# Design review: a minibinder against a MarR-family regulator

The starting design was a 63-residue, three-helix minibinder that lay with its second and third helices against a MarR-family DNA-binding transcriptional regulator from Actinomycetes. All structures and binding effects described here were computed, and none was measured.

Target sequence: MSPTHETPGGSRFGSPDPRRVAAAWSAELDGLDVSPFLIGSAVQRVARHFERAFVRLTRAYSLGPGEMRVLLVLGRSAPTYAVSPTELFRQLLITSGAVSKQIDRLVDVGLVTRVADPDVPRGLLVRLEPAGKEIADAAMREICSSRYSGLEQLDQQEIQACLDMLTRLQQLVEESDADARP

Starting binder sequence: GFDLREEARKAFFQAVEEHGASFLDEDDFEEVFNFFRAFYKGADESDEQLDELFKHFLRELFQ

Structure prediction before any mutation:
């Protein structure tokens, strides 16, 4: 019988392995199926690491993560690289009063501009400037590079299986949220 | 006087009713309206003109 060291990631200040936490609950509650908790915990751990990588990336461009997300929305909005407030709201998913400050900073540094919407009287669009396009493209290439997240170790079949399962999971939890809201 | 926020609130919840989106509540209105106000911050438009823009924004958002 080999002793095992149960403390995962010693440099992470003792954060417990989610599987050990889940096993404790399964034992406490007479074999409760804890797989929903395990899935949720695993997703949260991975998302935290992706967010940290994204924040590090944005620092290289002297931008916050919210500002970079605006640039990335615009960077994929060919052919005009200009988006309506509706499109920006939908693409950002989570908005707040901070979006004005994010756009204003991007205007101040010459990465985006507000322009008249030719199809909406007195309406505005946010349009990507050439310098903003250069940054959005460079950032996207870095996000997809081997240095960003370690995903290069997955082969194409593994990548597709991961995408399929995550897409299925997203659909299930979004449907559950819609049904539970009052 | 014209109360932009109150007119926007009425329009939002009318759209919720028309689209059967009763799961959306006051917090959702605040998020949508605050985004809209932030997007048009500094515009020279009157509150009545902003109301027209907000109603257009809602029609597109609920499509």
């Amino acid at each position: 019988m080999s002793p095992t060291h149960e403390t995962p990631g010693g440099s992470r200040f003792g954060s417990p392995d989610p599987r050990r936490v889940a096993a404790a609950w399964s034992a406490e509650l007479d074999g409760l199926d804890v797989s929903p908790f395990l899935i949720g915990s695993a997703v949260q751990r991975v998302a935290r690491h992706f967010e940290r990588a994204f924040v590090r990336l944005t620092r290289a461009y002297s931008l916050g993560p919210g500002e970079m997300r605006v640039l990335l929305v615009l960077g994929r909005s060919a052919p005009t690289y200009a988006v309506s407030p509706t499109e920006l709201f939908r693409q950002l998913l989570i908005t707040s009063g901070a979006v004005s400050k994010q756009i204003d900073r991007l205007v101040d540094v010459g990465l985006v501009t507000r322009v008249a919407d030719p199809d909406v009287p007195r309406g505005l669009l946010v349009r990507l400037e050439p310098a903003g396009k250069e940054i959005a493209d460079a950032a996207m290439r870095e996000i997809c590079s081997s240095r960003y997240s370690g995903l290069e170790q997955l082969d194409q079949q593994e990548i597709q299986a991961c995408l399929d399962m995550l897409t299925r999971l997203q659909q299930l939890v979004e449907e559950s949220d819609a049904d539970a809201r009052p | 006087g014209f109360d932009l926020r109150e007119e926007a609130r009425k329009a939002f919840f009318q759209a919720v009713e028309e689209h059967g989106a009763s799961f959306l509540d006051e917090d959702d209105f605040e998020e949508v309206f605050n985004f809209f106000r932030a997007f048009y911050k500094g515009a020279d438009e009157s509150d009545e003109q902003l109301d027209e823009l907000f109603k257009h924004f809602l029609r597109e958002l609920f499509q």

The binder's F35, F39 and F57 covered a largely hydrophobic patch that included the target's P85, L88, F89 and V99, with binder residues V32 and L61 also touching F89. The binder's Y40 hydrogen-bonded to the backbone of target L124. Around this center, the binder's D28, K41 and E45 formed salt bridges with the target's R181, D104 and R122, respectively. Each variant mutated the running best, which at first was the starting design.

## 1. F23V

F23V left predicted binding about the same and was not kept. In the binder loop before helix 2, F23 had rested against target R181 and made a backbone hydrogen bond to it. The smaller valine touched neighboring P182 instead, suggesting that this contact with the target's tail was replaceable.

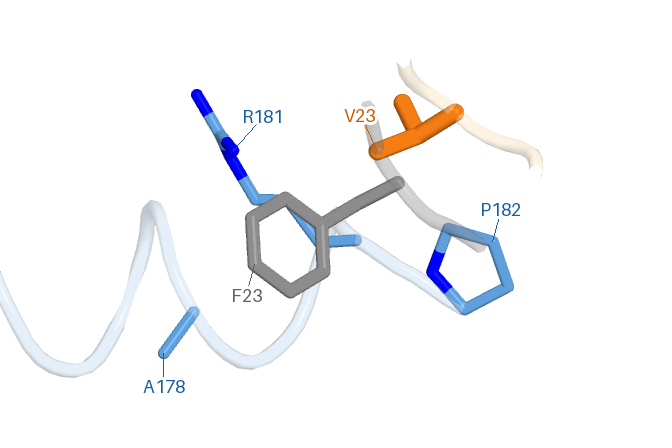
F23V near target A178, R181 and P182, with the old side chain gray, the new one orange and target residues blue. Dashes in these pictures mark polar contacts in a single prediction; the discussion ignores those that don't recur across predictions.

## 2. F23Y and E45Y

Together, F23Y and E45Y outperformed the starting design in silico and gave a new running best. Y23 kept phenylalanine's contacts with target R181. Y45, in the loop before helix 3, still lay against target R122 but replaced the salt bridge with a hydrogen bond to its backbone.

Binder F39 and Y40 gained contacts with target I103 and P85, respectively, while losses included the salt bridge from binder K41. A tyrosine offers both a broad face and a hydroxyl, which may have suited the R122 loop, but neither mutation was tested alone.

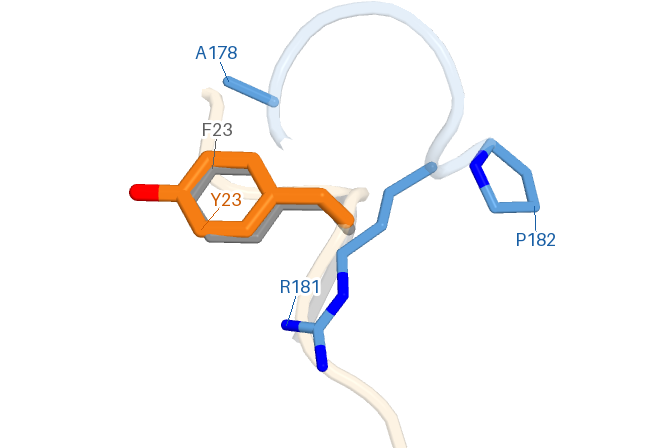
F23Y beside target A178, R181 and P182.

## 3. L61F

With L61F, the design was expected to bind about as well as the running best, so leucine stayed. At this position near the end of helix 3, both residues touched target T86 and F89 and made a backbone hydrogen bond to R90. The ring found no new partner, and polar contacts elsewhere shifted without net benefit.

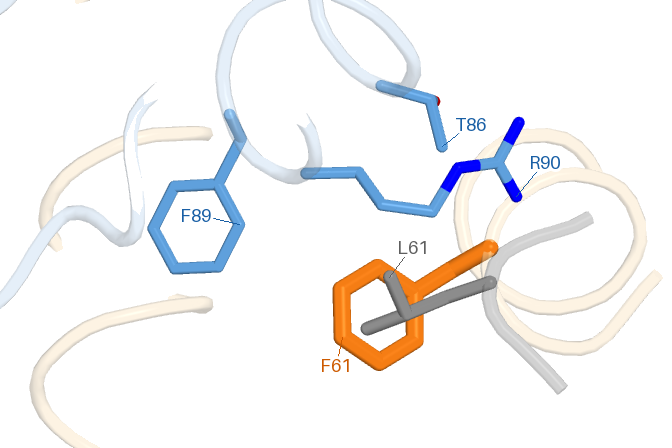
L61F with target T86, F89 and R90.

## 4. L61I

The L61I variant was predicted to bind more weakly and was dropped. Isoleucine still reached target F89 but lost leucine's contact with T86 and its backbone hydrogen bond to R90. Branching close to the backbone may have changed how the helix end sat. Farther away, binder E31 lost a contact with target F89, and binder Y23 and D28 lost their bonds to target R181.

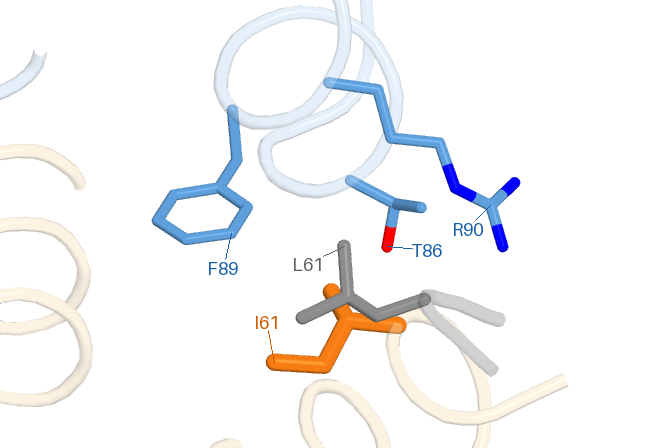
L61I next to target T86, F89 and R90.

## 5. E52R and L61A

Combining E52R and L61A, both in helix 3, made no clear difference in silico, and neither was carried forward. E52 had formed a salt bridge with target R122, whereas R52 found no lasting partner. A61 only grazed target T86 and R90. New contacts, including a restored salt bridge from binder K41 to target D104, may have compensated, though the mutations' separate effects remained unknown.

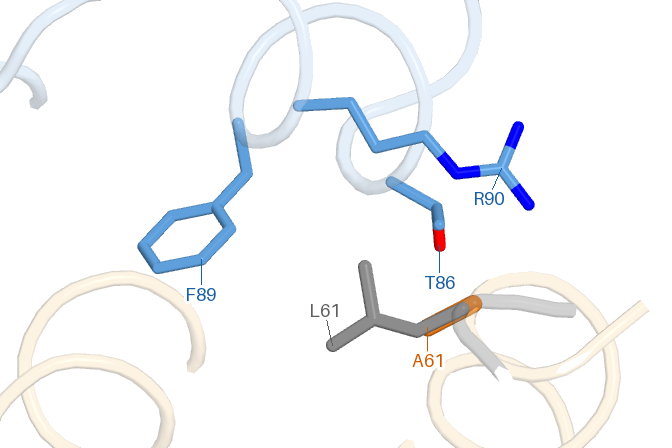
L61A alongside target T86, F89 and R90.

## 6. L61W

L61W performed on a par with the running best in silico and was set aside. Tryptophan preserved leucine's contacts and also leaned against target R90, while binder F39 lost contact with target L88 and several polar contacts changed. As with phenylalanine, there seemed to be room for a large ring but no reward for it.

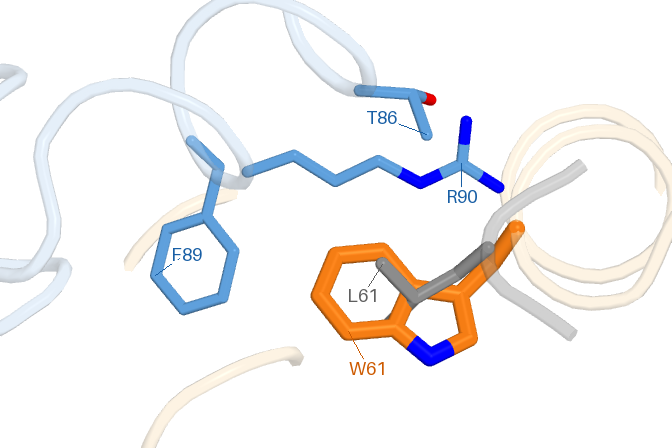
L61W shown with target T86, F89 and R90.

## 7. L53E

L53E was expected to make a far weaker binder and was rejected. L53, in helix 3, had only brushed the target loop from V120 to G123. With glutamate there, the complex could not be modelled reliably, so no new contacts could explain the drop. One possibility was that leucine helped hold the binder's helices together, a role poorly suited to a charged side chain.

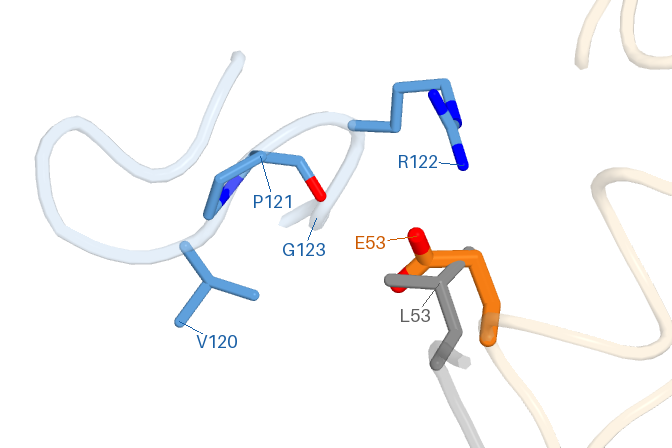
L53E near target V120, P121, R122 and G123.

## 8. F35Y

F35Y underperformed in silico, and phenylalanine was retained. From helix 2, F35 had nestled among target P85, L88, F89 and V99. Tyrosine added hydrogen bonds to the backbones of P85 and F89 but lost L88, and binder E31 again parted from target F89. The new bonds perhaps could not repay the cost of fitting a hydroxyl into a hydrophobic site and stripping away its water.

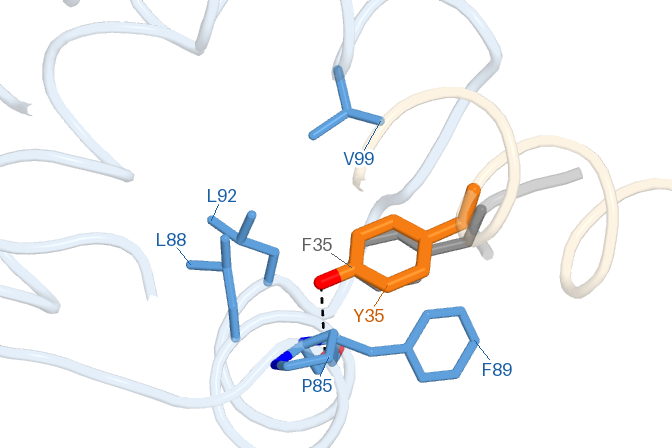
F35Y among target P85, L88, F89, L92 and V99.

## 9. Y40M

Weaker binding was predicted for Y40M, which was discarded. At the end of helix 2, Y40 had touched target P85 and L124 and hydrogen-bonded to the L124 backbone. Methionine, with neither ring nor hydroxyl, kept only the nonpolar contact with L124. New backbone hydrogen bonds from binder A38 and F39 to target R114 apparently did not offset these and other losses, including binder E31's contact with target F89.

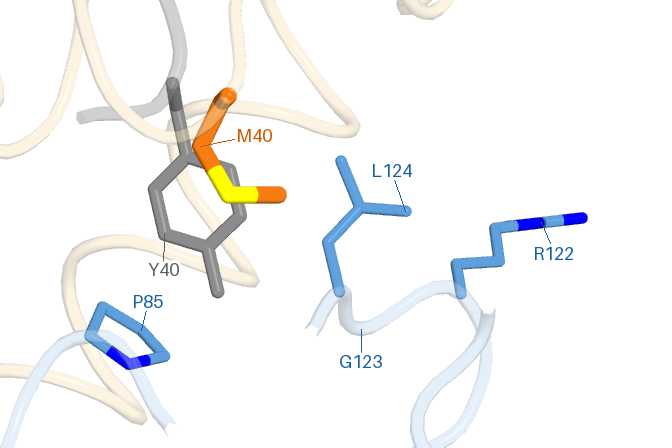
Y40M with target P85, R122, G123 and L124.

## 10. L24R

Predicted binding was essentially unchanged by L24R, and the mutation was not adopted. L24, in the loop before helix 2, had scarcely reached target R181, and arginine made no persistent contact. Binder Y23 lost its backbone hydrogen bond to R181 at no evident cost.

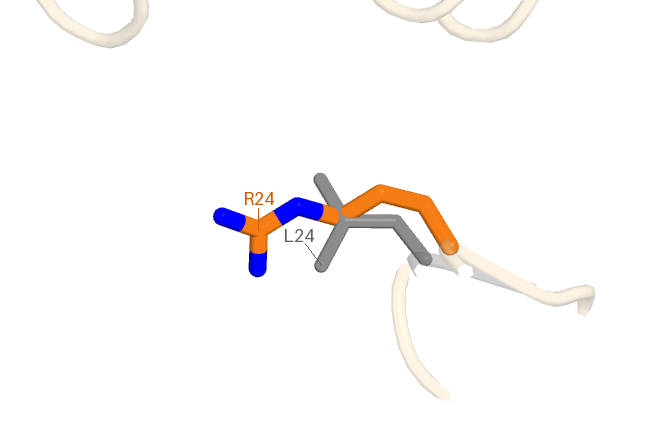
L24R, with the old binder overlaid on the new pose and no target residue close enough to draw.

## 11. V32A

The V32A variant was predicted to bind more tightly and became the running best. Both side chains touched target F89 from helix 2, so the contact changes lay elsewhere. Binder F57 gained a backbone hydrogen bond to target T86, and binder E60 bonded to target S84 while approaching the like-charged E87. Binder E31 no longer rested against target T95.

The smaller, helix-favoring alanine may have let the binder settle more comfortably around F89. The S84 bond was unlikely to be the whole reason, since it had also appeared with L61F and L61W.

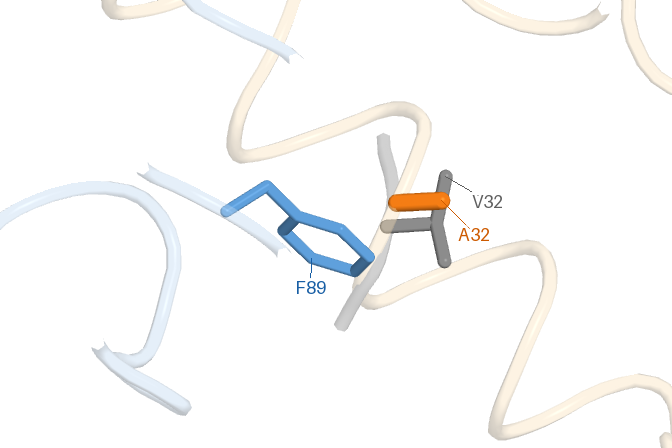
V32A beside target F89.

## 12. E31Y

With E31Y, the design was expected to be a weaker binder, so glutamate remained. In helix 2, E31 had lain against target F89, whereas tyrosine lay against T95. The F89 contact had also vanished with L61I, F35Y and Y40M. It may have contributed directly or simply marked a well-seated helix.

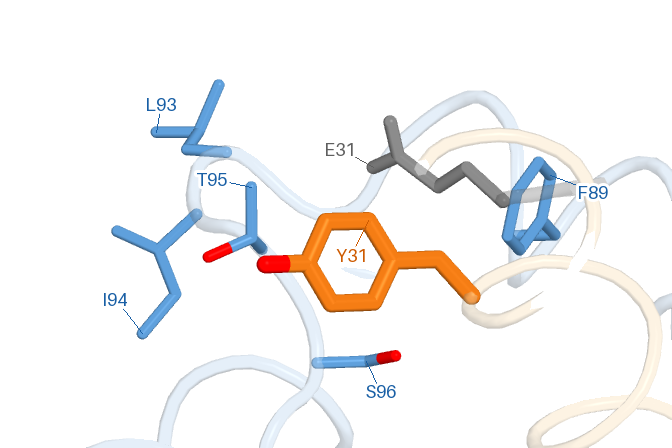
E31Y near target F89, L93, I94, T95 and S96.

## 13. E60R

E60R outperformed the running best in silico and was carried forward. In helix 3, E60 had hydrogen-bonded to target S84 but held a negative charge near target E87. Arginine lay against S84 and T86, kept the backbone hydrogen bond to R90, and formed a salt bridge with target D117. The likely benefit was an exchange of repulsion for attraction at an acidic part of the target.

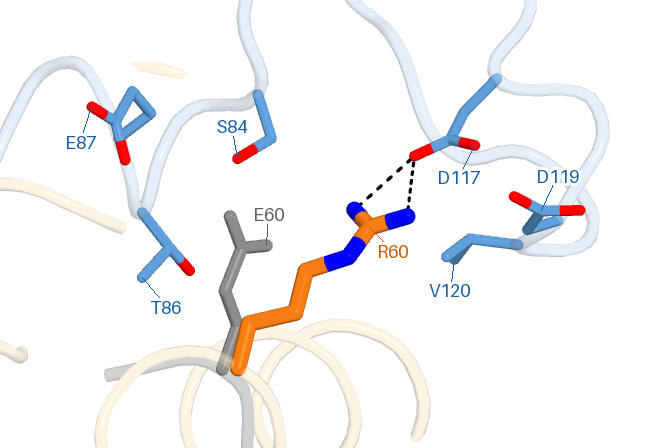
E60R with target S84, T86, E87, D117, D119 and V120.

## 14. V16A

V16A neither strengthened nor weakened predicted binding appreciably, and valine stayed. This helix 1 position had no sustained contact with the target before or after. The backbone hydrogen bond from binder Y23 to target R181 disappeared, again without an apparent penalty.

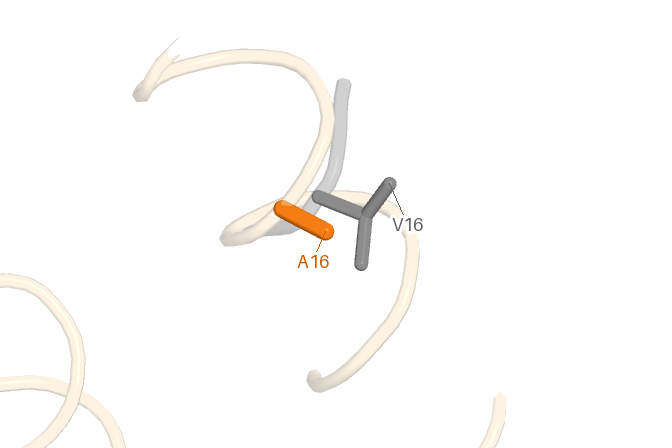
V16A, with no target residue near enough to show.

## 15. D44G

The D44G variant roughly matched the running best in silico and was not kept. Neither residue engaged the target steadily from the loop between helices 2 and 3. Glycine's flexibility may have allowed the new contacts of binder A43 with target R114 and binder Y45 with target L124, but these brought no clear advantage.

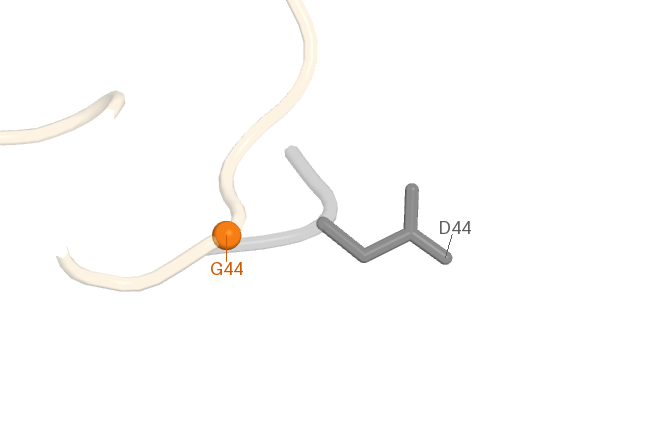
D44G, with the old binder superimposed on the new pose and no target residue within drawing range.

## 16. D51F

D51F was predicted to bind about as tightly as the running best, which stayed in place. Like the aspartate it replaced in helix 3, phenylalanine had no stable target partner. The added hydrophobic surface presumably had nothing on the target to cover.

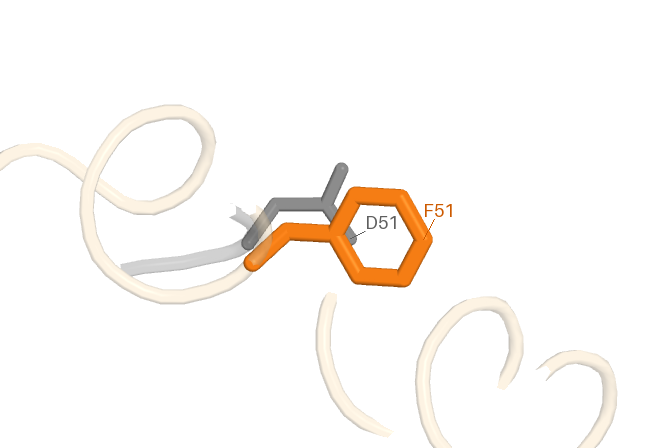
D51F, with no target residue close enough to include.

## 17. Q49N

Q49N had little effect on expected binding, and glutamine was retained. Both amide side chains rested against target R122 from helix 3, suggesting that this contact tolerated a shorter reach.

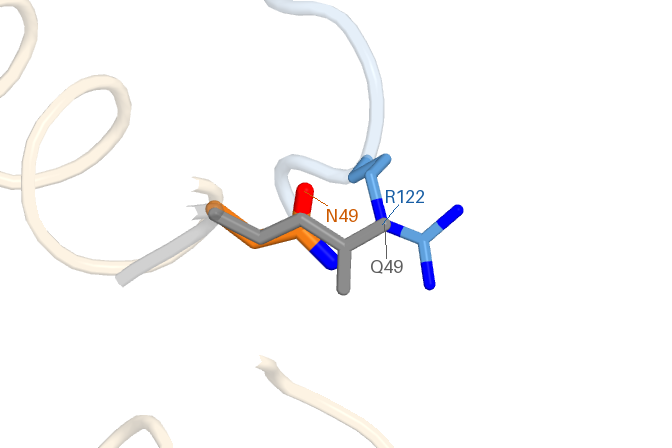
Q49N next to target R122.

## The final design and what the target wants

The overall best was variant 13, carrying F23Y, V32A, E45Y and E60R. It was predicted to bind far more tightly than the starting design, and its interface was modelled with confidence.

Final binder sequence: GFDLREEARKAFFQAVEEHGASYLDEDDFEEAFNFFRAFYKGADYSDEQLDELFKHFLRRLFQ

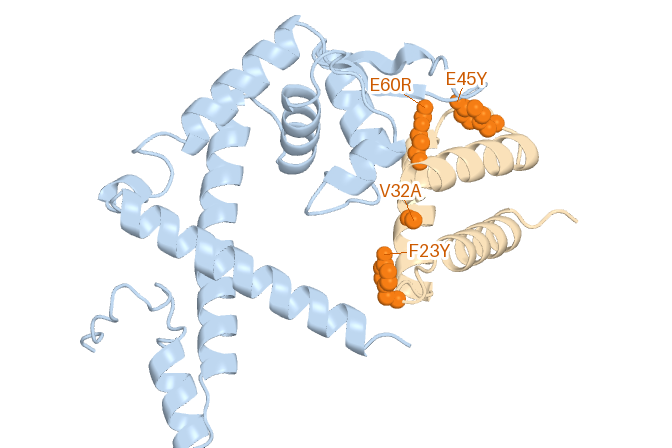
The whole final complex, with the target pale blue, the binder pale orange and the side chains that differ from the start as orange spheres.

The predictions favored an aromatic center, with binder F35, F39 and F57 covering the target surface around P85, L88 and F89. Position 35 did better without a hydroxyl, while position 40 did better with tyrosine, which could bond to the target's L124 backbone, than with methionine. F39 and F57 were never mutated, so their importance was inferred from contacts alone.

Beside target F89, the models preferred a small alanine at binder position 32 and glutamate over tyrosine at 31. Near the target's acidic E87 and D117, they favored arginine at binder position 60. Tyrosines at binder positions 23 and 45 helped as a pair, and position 61 accepted leucine or a larger aromatic residue about equally. Individual bonds to target R181 appeared dispensable, and mutations at binder positions 16, 24, 44, 49 and 51 offered no gain.

The predictions argued against isoleucine at binder position 61, against a polar group on the ring at 35 even when it formed hydrogen bonds, and most strongly against glutamate in place of L53, despite that leucine's slight contact with the target.